# Minibinder variants against a bacterial cytoplasmic protein

The target is a bacterial cytoplasmic protein, or possibly one domain of it: MHVIRKEPFDTAKTLYPNCADALDDTYKALKKTQATTPEELKAVFPSLDNFKYVDKWYVIDIGGNTLRLIAFIEFSGGKCFIKHIVTHSEYDTITAGYRSKKIKR

Starting binder: GKSKEQLIREIEELAKVASPEARWFVELLLEFVEGVKGRSEDQLDDARAMREMYEKRYRKTGEEAYLKAAYLAADYYELVENMQ

A model of the two together, with the target as the first chain:
């Protein structure tokens, strides 16, 4: 897929050097995959799940349970837009924020 | 061309008037523009892909915020293209 963009991975490698190989592997696999459906992408990333609060958002675990990638994925255009690469605790904070926005709307 | 600072302000103003869903995508563009440090072929490719995404969403939804975001993504492309 066209991954937009690489900088979040480079930033995460700097912040979490223990995850650098996993971050590189995730980036390369996202770029390489020709998946056209979420089911096909889950074959590449078994941890793939829908992000509960925003349509067309997906979550992928990086380095086991250390980091979580949140992305918008447009399968028809083969484009993956990286929103967040964060720790588990940051992910809980972010999801709470999106849940509150959805409830208020 | 617009300066980085002018482009940031215009994206921020667009985010204020965008629908909640469109605002998320507008704020994504803001993150990319804020990260500009110099000319990069990867960023030129990113800007082009973002413009295409906004155009597709405009055609699908009719939301004017997406059309304006597509123009701002073109300005982002020009900003990066003109850097050293």
């Amino acid at each position: 897929m066209h991954v937009i963009r690489k900088e979040p991975f480079d930033t995460a490698k700097t912040l979490y050097p223990n995850c650098a190989d996993a971050l590189d592997d995730t980036y390369k696999a996202l770029k390489k995959t020709q998946a056209t459906t979420p089911e096909e992408l889950k074959a590449v990333f078994p941890s793939l799940d829908n992000f509960k609060y925003v349509d067309k958002w997906y979550v992928i675990d990086i380095g086991g349970n250390t980091l979580r990638l949140i992305a918008f994925i447009e399968f028809s255009g083969g484009k993956c837009f990286i929103k967040h690469i964060v720790t588990h605790s940051e992910y809980d904070t972010i999801t709470a924020g999106y849940r509150s926005k959805k409830i208020k709307r | 061309g617009k300066s980085k600072e002018q482009l940031i302000r215009e994206i921020e103003e667009l985010a204020k008037v965008a629908s909640p869903e469109a605002r998320w995508f507008v704020e994504l563009l803001l993150e990319f523009v804020e990260g500009v440090k110099g000319r990069s072929e990867d960023q030129l490719d990113d800007a082009r892909a973002m413009r295409e995404m906004y155009e597709k969403r405009y055609r699908k939804t009719g939301e004017e915020a997406y059309l304006k975001a597509a123009y701002l993504a073109a300005d982002y492309y020009e900003l990066v293209e003109n850097m050293q």

All structures and binding outcomes here are computed predictions, not measurements.

## Helices 2 and 3 against the target's strands

With F25Y in the binder's helix 2, predicted binding drops. F25 rests against target F72, whereas the tyrosine variant cannot be placed on the target with confidence. Tyrosine adds only a hydroxyl, so this spot may have little tolerance for a polar group.

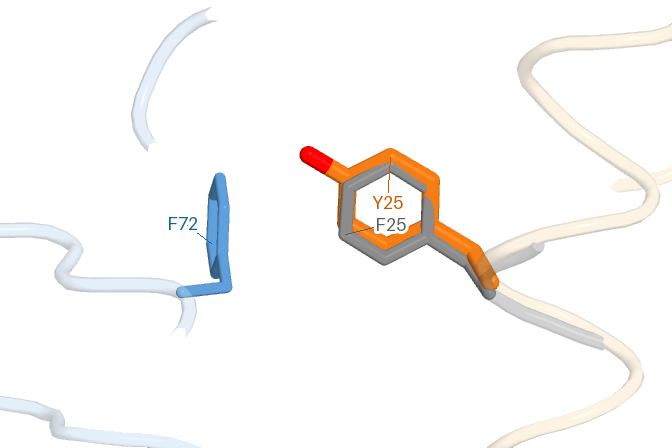
F25Y near target F72, overlaid on the earlier pose, with the old side chain gray, the new one orange and target residues blue. Only one of the repeated predictions is pictured each time, with dashes for its possible hydrogen bonds; the discussion ignores those that don't recur across predictions.

The effect of F32D, further along helix 2, is predicted to be unfavorable. F32 lies against target I4 and R5 and makes a backbone hydrogen bond to R5, but the variant has no reliable docked position. Aspartate could pair with arginine in principle, yet that probably cannot repay the loss of nonpolar surface beside target I4.

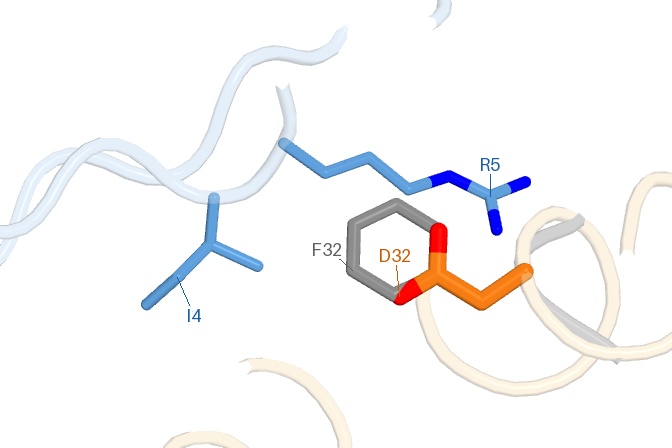
F32D overlaid on the earlier pose, with target I4 and R5.

With A49M/M53Y applied to helix 3, binding is expected to be reduced. Binder A49 touches target I4 and K79, while M53 meets target F72 and F81. Both replacements add bulk, so crowding is plausible, but the new pose is uncertain and neither can be blamed alone.

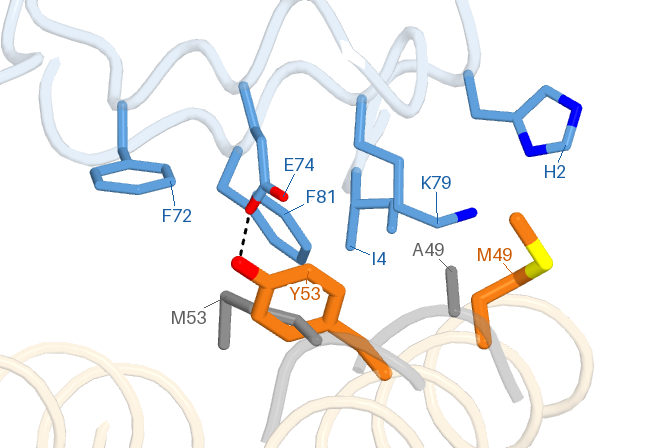
A49M/M53Y with target I4, F72, K79 and F81 among the surrounding residues.

Carrying D46I, the binder is predicted to attach less firmly. D46, on helix 3, sits against target I4 and R5, and the variant finds no dependable pose. Isoleucine might suit I4, but it gives up a negative charge that probably complements R5. The starting binder remains the best design so far.

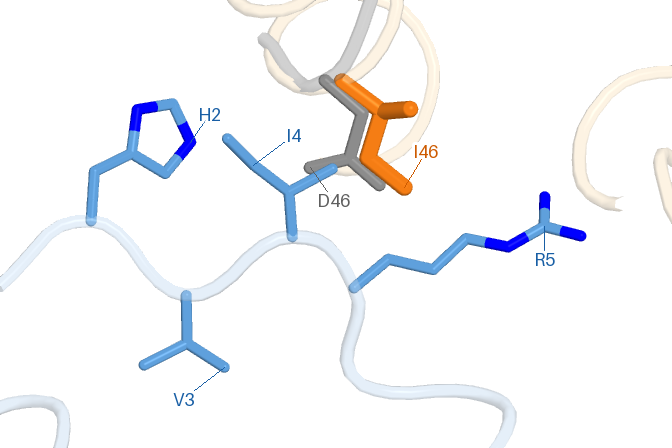
D46I overlaid on the earlier pose, with target H2, V3, I4 and R5.

## Around target F72 and the D55 loop

For W24E on helix 2, predicted binding shows essentially no change. W24 contacts target W57, F72, K83 and Y98. Glutamate instead meets a target loop, forming a salt bridge with K56 while sitting near the like-charged D55. The binder shifts, so its F25 gains target K56 and E74 and its L28 gains target F72, while its F32 loses its packing against target I4 and R5. These gains and losses seem to cancel, and the replacement is not kept.

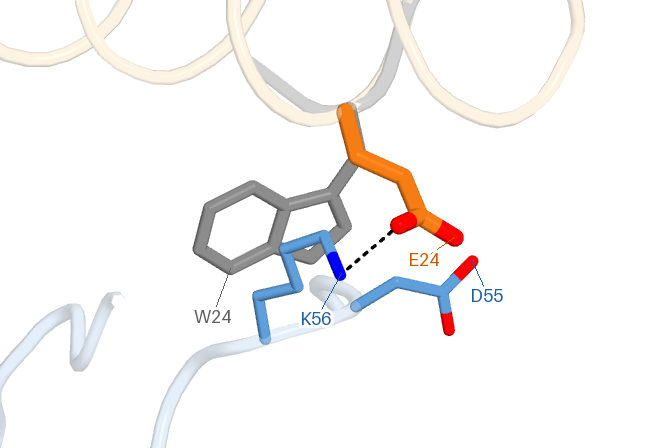
W24E beside target D55 and K56, with the old binder overlaid on the new pose.

Given A49S/M53W, modelled binding stays about level. At binder position 49, serine keeps target K79 and trades the I4 contact for a hydrogen bond to H2. Tryptophan keeps methionine's contacts with target F72 and F81 and adds E74. Binder D46 also gains a hydrogen bond to target H2. A large ring can apparently fit at 53, at least alongside a small residue at 49, but the extra contacts bring no clear benefit and the pair is set aside.

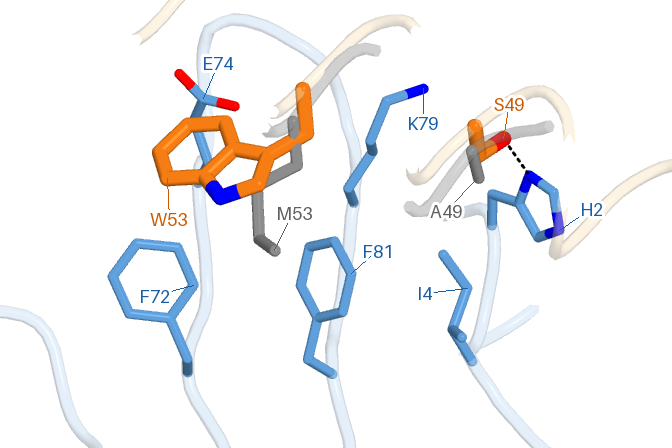
A49S/M53W with target H2, I4, F72, E74, K79 and F81.

F25N has an unfavorable computed effect on binding, and the variant's placement is unreliable. Asparagine is smaller and more polar than phenylalanine, so it probably cannot cover target F72 as the ring does. Like F25Y, this suggests a preference for a purely nonpolar side chain.

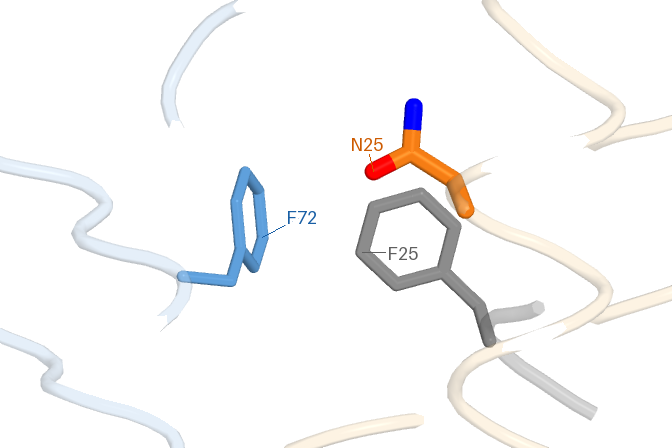
F25N beside target F72.

Once E31W is applied to helix 2, predicted binding is reduced. E31 lies against target K83, forms a salt bridge with it, and makes a backbone hydrogen bond to target R5. The variant gives no trustworthy pose to inspect, though the lost charge and added bulk are both reasonable suspects.

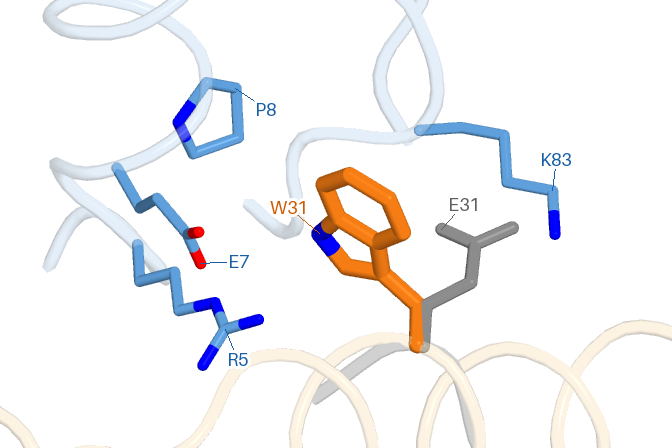
E31W overlaid on the earlier pose, with target R5, E7, P8 and K83.

Carrying W24L, the binder is expected to attach more firmly. Leucine gives up tryptophan's contacts with target W57, F72, K83 and Y98 and rests against D55. The pose shifts, bringing binder E21 against target K56 and binder F25 against target K56 and E74. The gain may come from how the helix settles, although W24E also moves the binder without a net benefit, perhaps because of its charge. W24L becomes the best design so far.

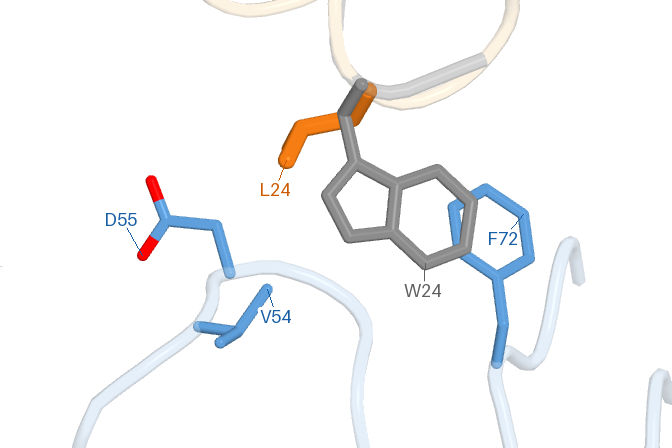
W24L near target V54, D55 and F72, with the old binder overlaid on the new pose.

For L24Y/E31L on that background, the predicted change in binding is a large decrease. The pair puts a bulky ring where leucine touches target D55 and removes binder E31's salt bridge to target K83. No convincing pose emerges. Losing the glutamate fits the E31W result, but the two replacements cannot be separated here.

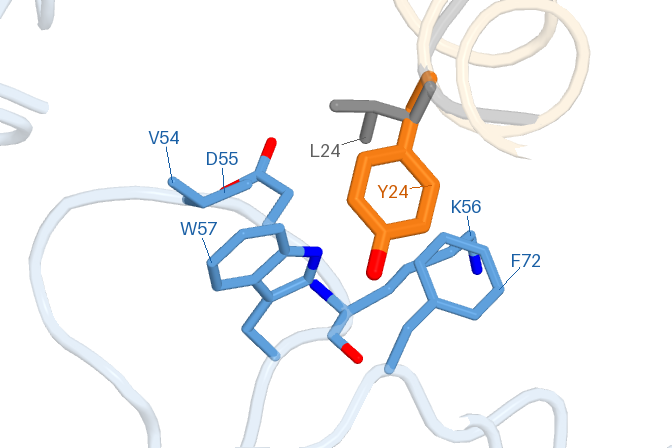
L24Y overlaid on the earlier pose, with target V54, D55, K56, W57 and F72.

## Along helix 3 and across to helix 2

With K56H in the binder's helix 3, predicted binding rises. This lysine pairs with target E74 in the starting complex, but in the best design so far it only grazes target S76 and G77. Histidine settles against both and hydrogen bonds to S76, suggesting that a compact polar ring suits this spot better than a long flexible chain. Binder D42, A49 and R57 also gain contacts with target R5, I4 and E74, respectively. K56H is carried forward with W24L.

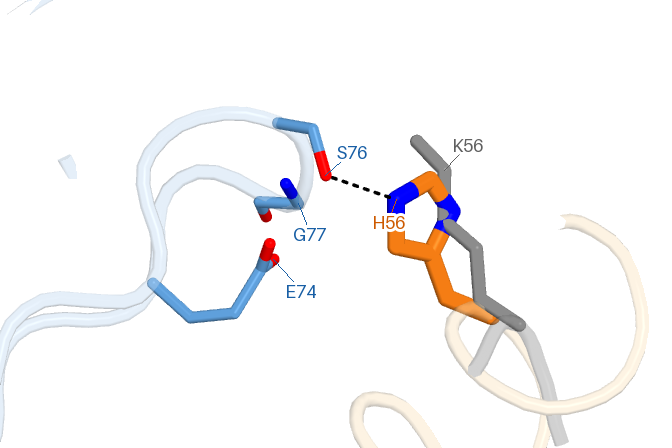
Binder K56H with target E74, S76 and G77.

The modelled effect of F25Y/A49W is unfavorable. Tyrosine keeps target F72 and E74 but loses target K56, while binder position 49 moves from target I4 to H2 and K79. F25Y alone is also unfavorable in the starting binder, so it may contribute here, but the tryptophan's share is unknown.

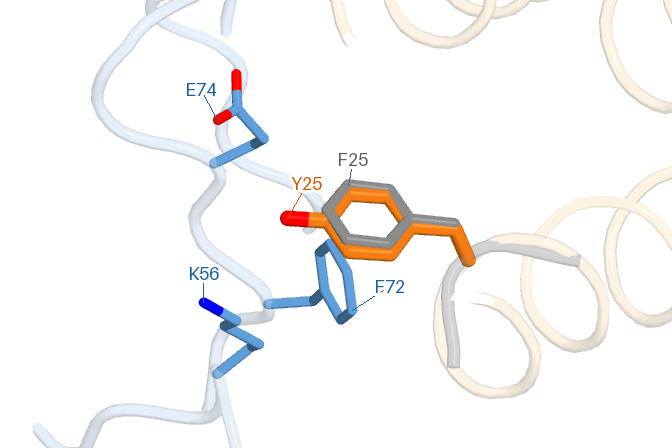
F25Y with target K56, F72 and E74.

With F25Q applied, binding is predicted to be greatly reduced. Glutamine retains target F72 but loses K56 and E74, and the pose shifts. Binder E21 loses its salt bridge to target K56 and ends up near the negative D55, while binder L24 slides from target D55 to V54. A new salt bridge from binder E27 to target K101 apparently does not compensate. Phenylalanine may therefore help hold its neighbors in register with the loop.

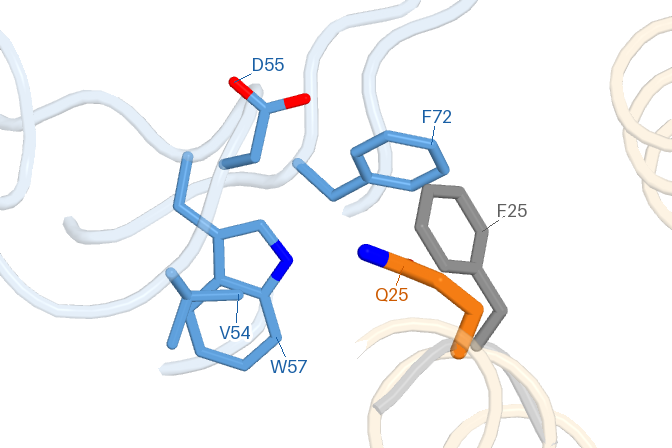
F25Q near target V54, D55, W57 and F72, with the old binder overlaid on the new pose.

## The target's N-terminal strand and the interface edges

Carrying D45Y on helix 3, the binder is expected to attach less firmly. D45 has no consistent partner on the target, whereas tyrosine lies against target H2 and hydrogen bonds to it. These contacts do not explain the loss, and aspartate stays.

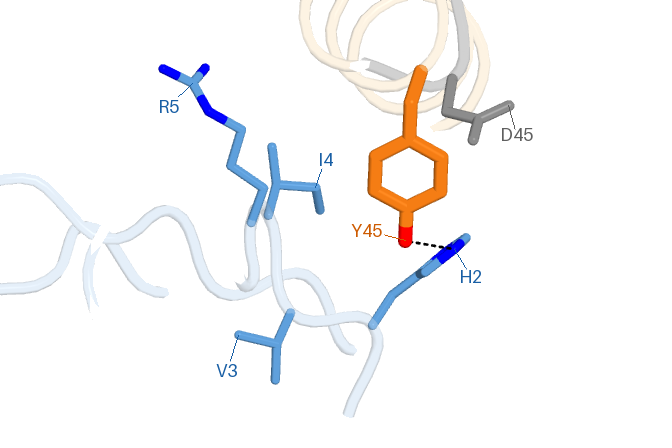
D45Y with target H2, V3, I4 and R5.

For L24K/E52W, computed binding shows a large decrease. Binder L24 touches target D55 and binder E52 forms a salt bridge with target K79, but the variant cannot be reliably positioned. Lysine might seem a natural partner for D55, yet any such attraction does not rescue a design that also swaps a paired charge for a bulky ring. Either replacement could be responsible.

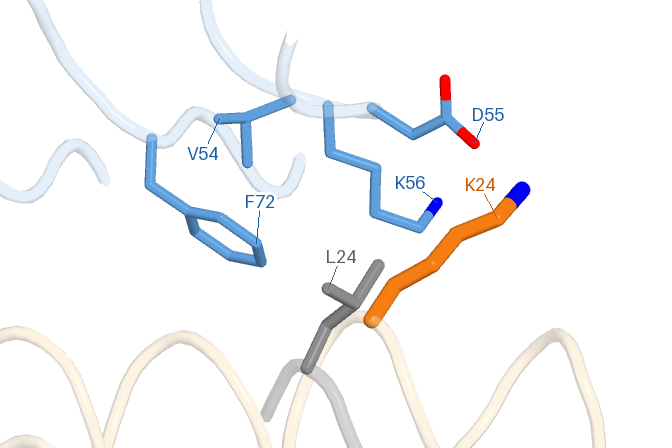
L24K with target V54, D55, K56 and F72.

Given L24Q/F32L, predicted binding rises sharply. Where leucine simply touches target D55, glutamine hydrogen bonds to that residue's backbone and reaches F72. A neutral amide can donate such a bond without bringing negative charge to the loop. At binder position 32, leucine keeps phenylalanine's contacts with target I4 and F81 and adds R5.

Elsewhere, binder E31 gains a salt bridge to target R5 and contact with F81, and binder D45 hydrogen bonds to target H2. Target R5 loses its contact with binder D42 and its salt bridge with binder D46, and binder M53 leaves target E74. The credit belongs to the pair, and both replacements are kept.

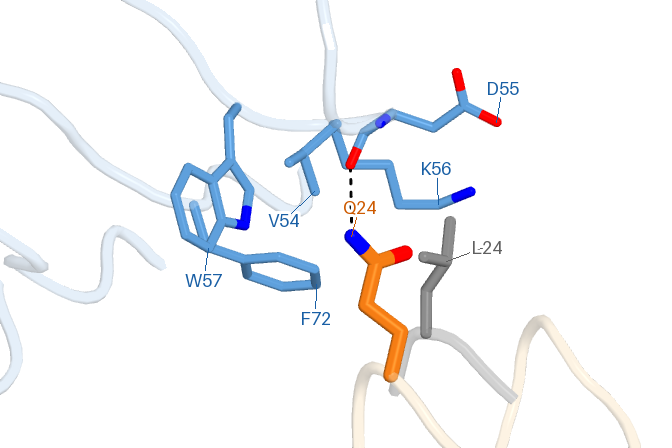
L24Q with target V54, D55, K56, W57 and F72.

## The whole interface

The best design overall carries W24Q/F32L/K56H relative to the start: GKSKEQLIREIEELAKVASPEARQFVELLLELVEGVKGRSEDQLDDARAMREMYEHRYRKTGEEAYLKAAYLAADYYELVENMQ

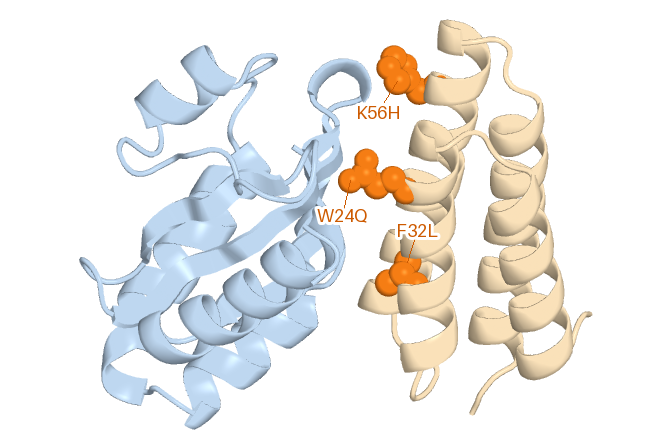
The final complex, with the target pale blue, the binder pale orange and the W24Q/F32L/K56H side chains as orange spheres.

The predictions favor a nonpolar center, with binder F25, L28, L32, A49 and M50 covering target I4, F72 and F81 in a confidently modelled interface. Position 25 prefers phenylalanine to every alternative tried. Position 32 suits a hydrophobic residue, and 49 seems best kept small, although it is only varied in pairs.

Around that center, they favor neutral hydrogen bonding side chains: binder Q24, tested together with L32, at the backbone of target D55, and binder H56 at target S76 and G77. Charges are matched too, with binder E21 facing target K56, E31 facing target R5 and K83, E52 facing target K79, and R57 facing target E74.

They argue against polar replacements at binder position 25, aspartate at 32, and exchanging the acidic residues at 31, 45, 46 and possibly 52 for bulky, largely nonpolar ones.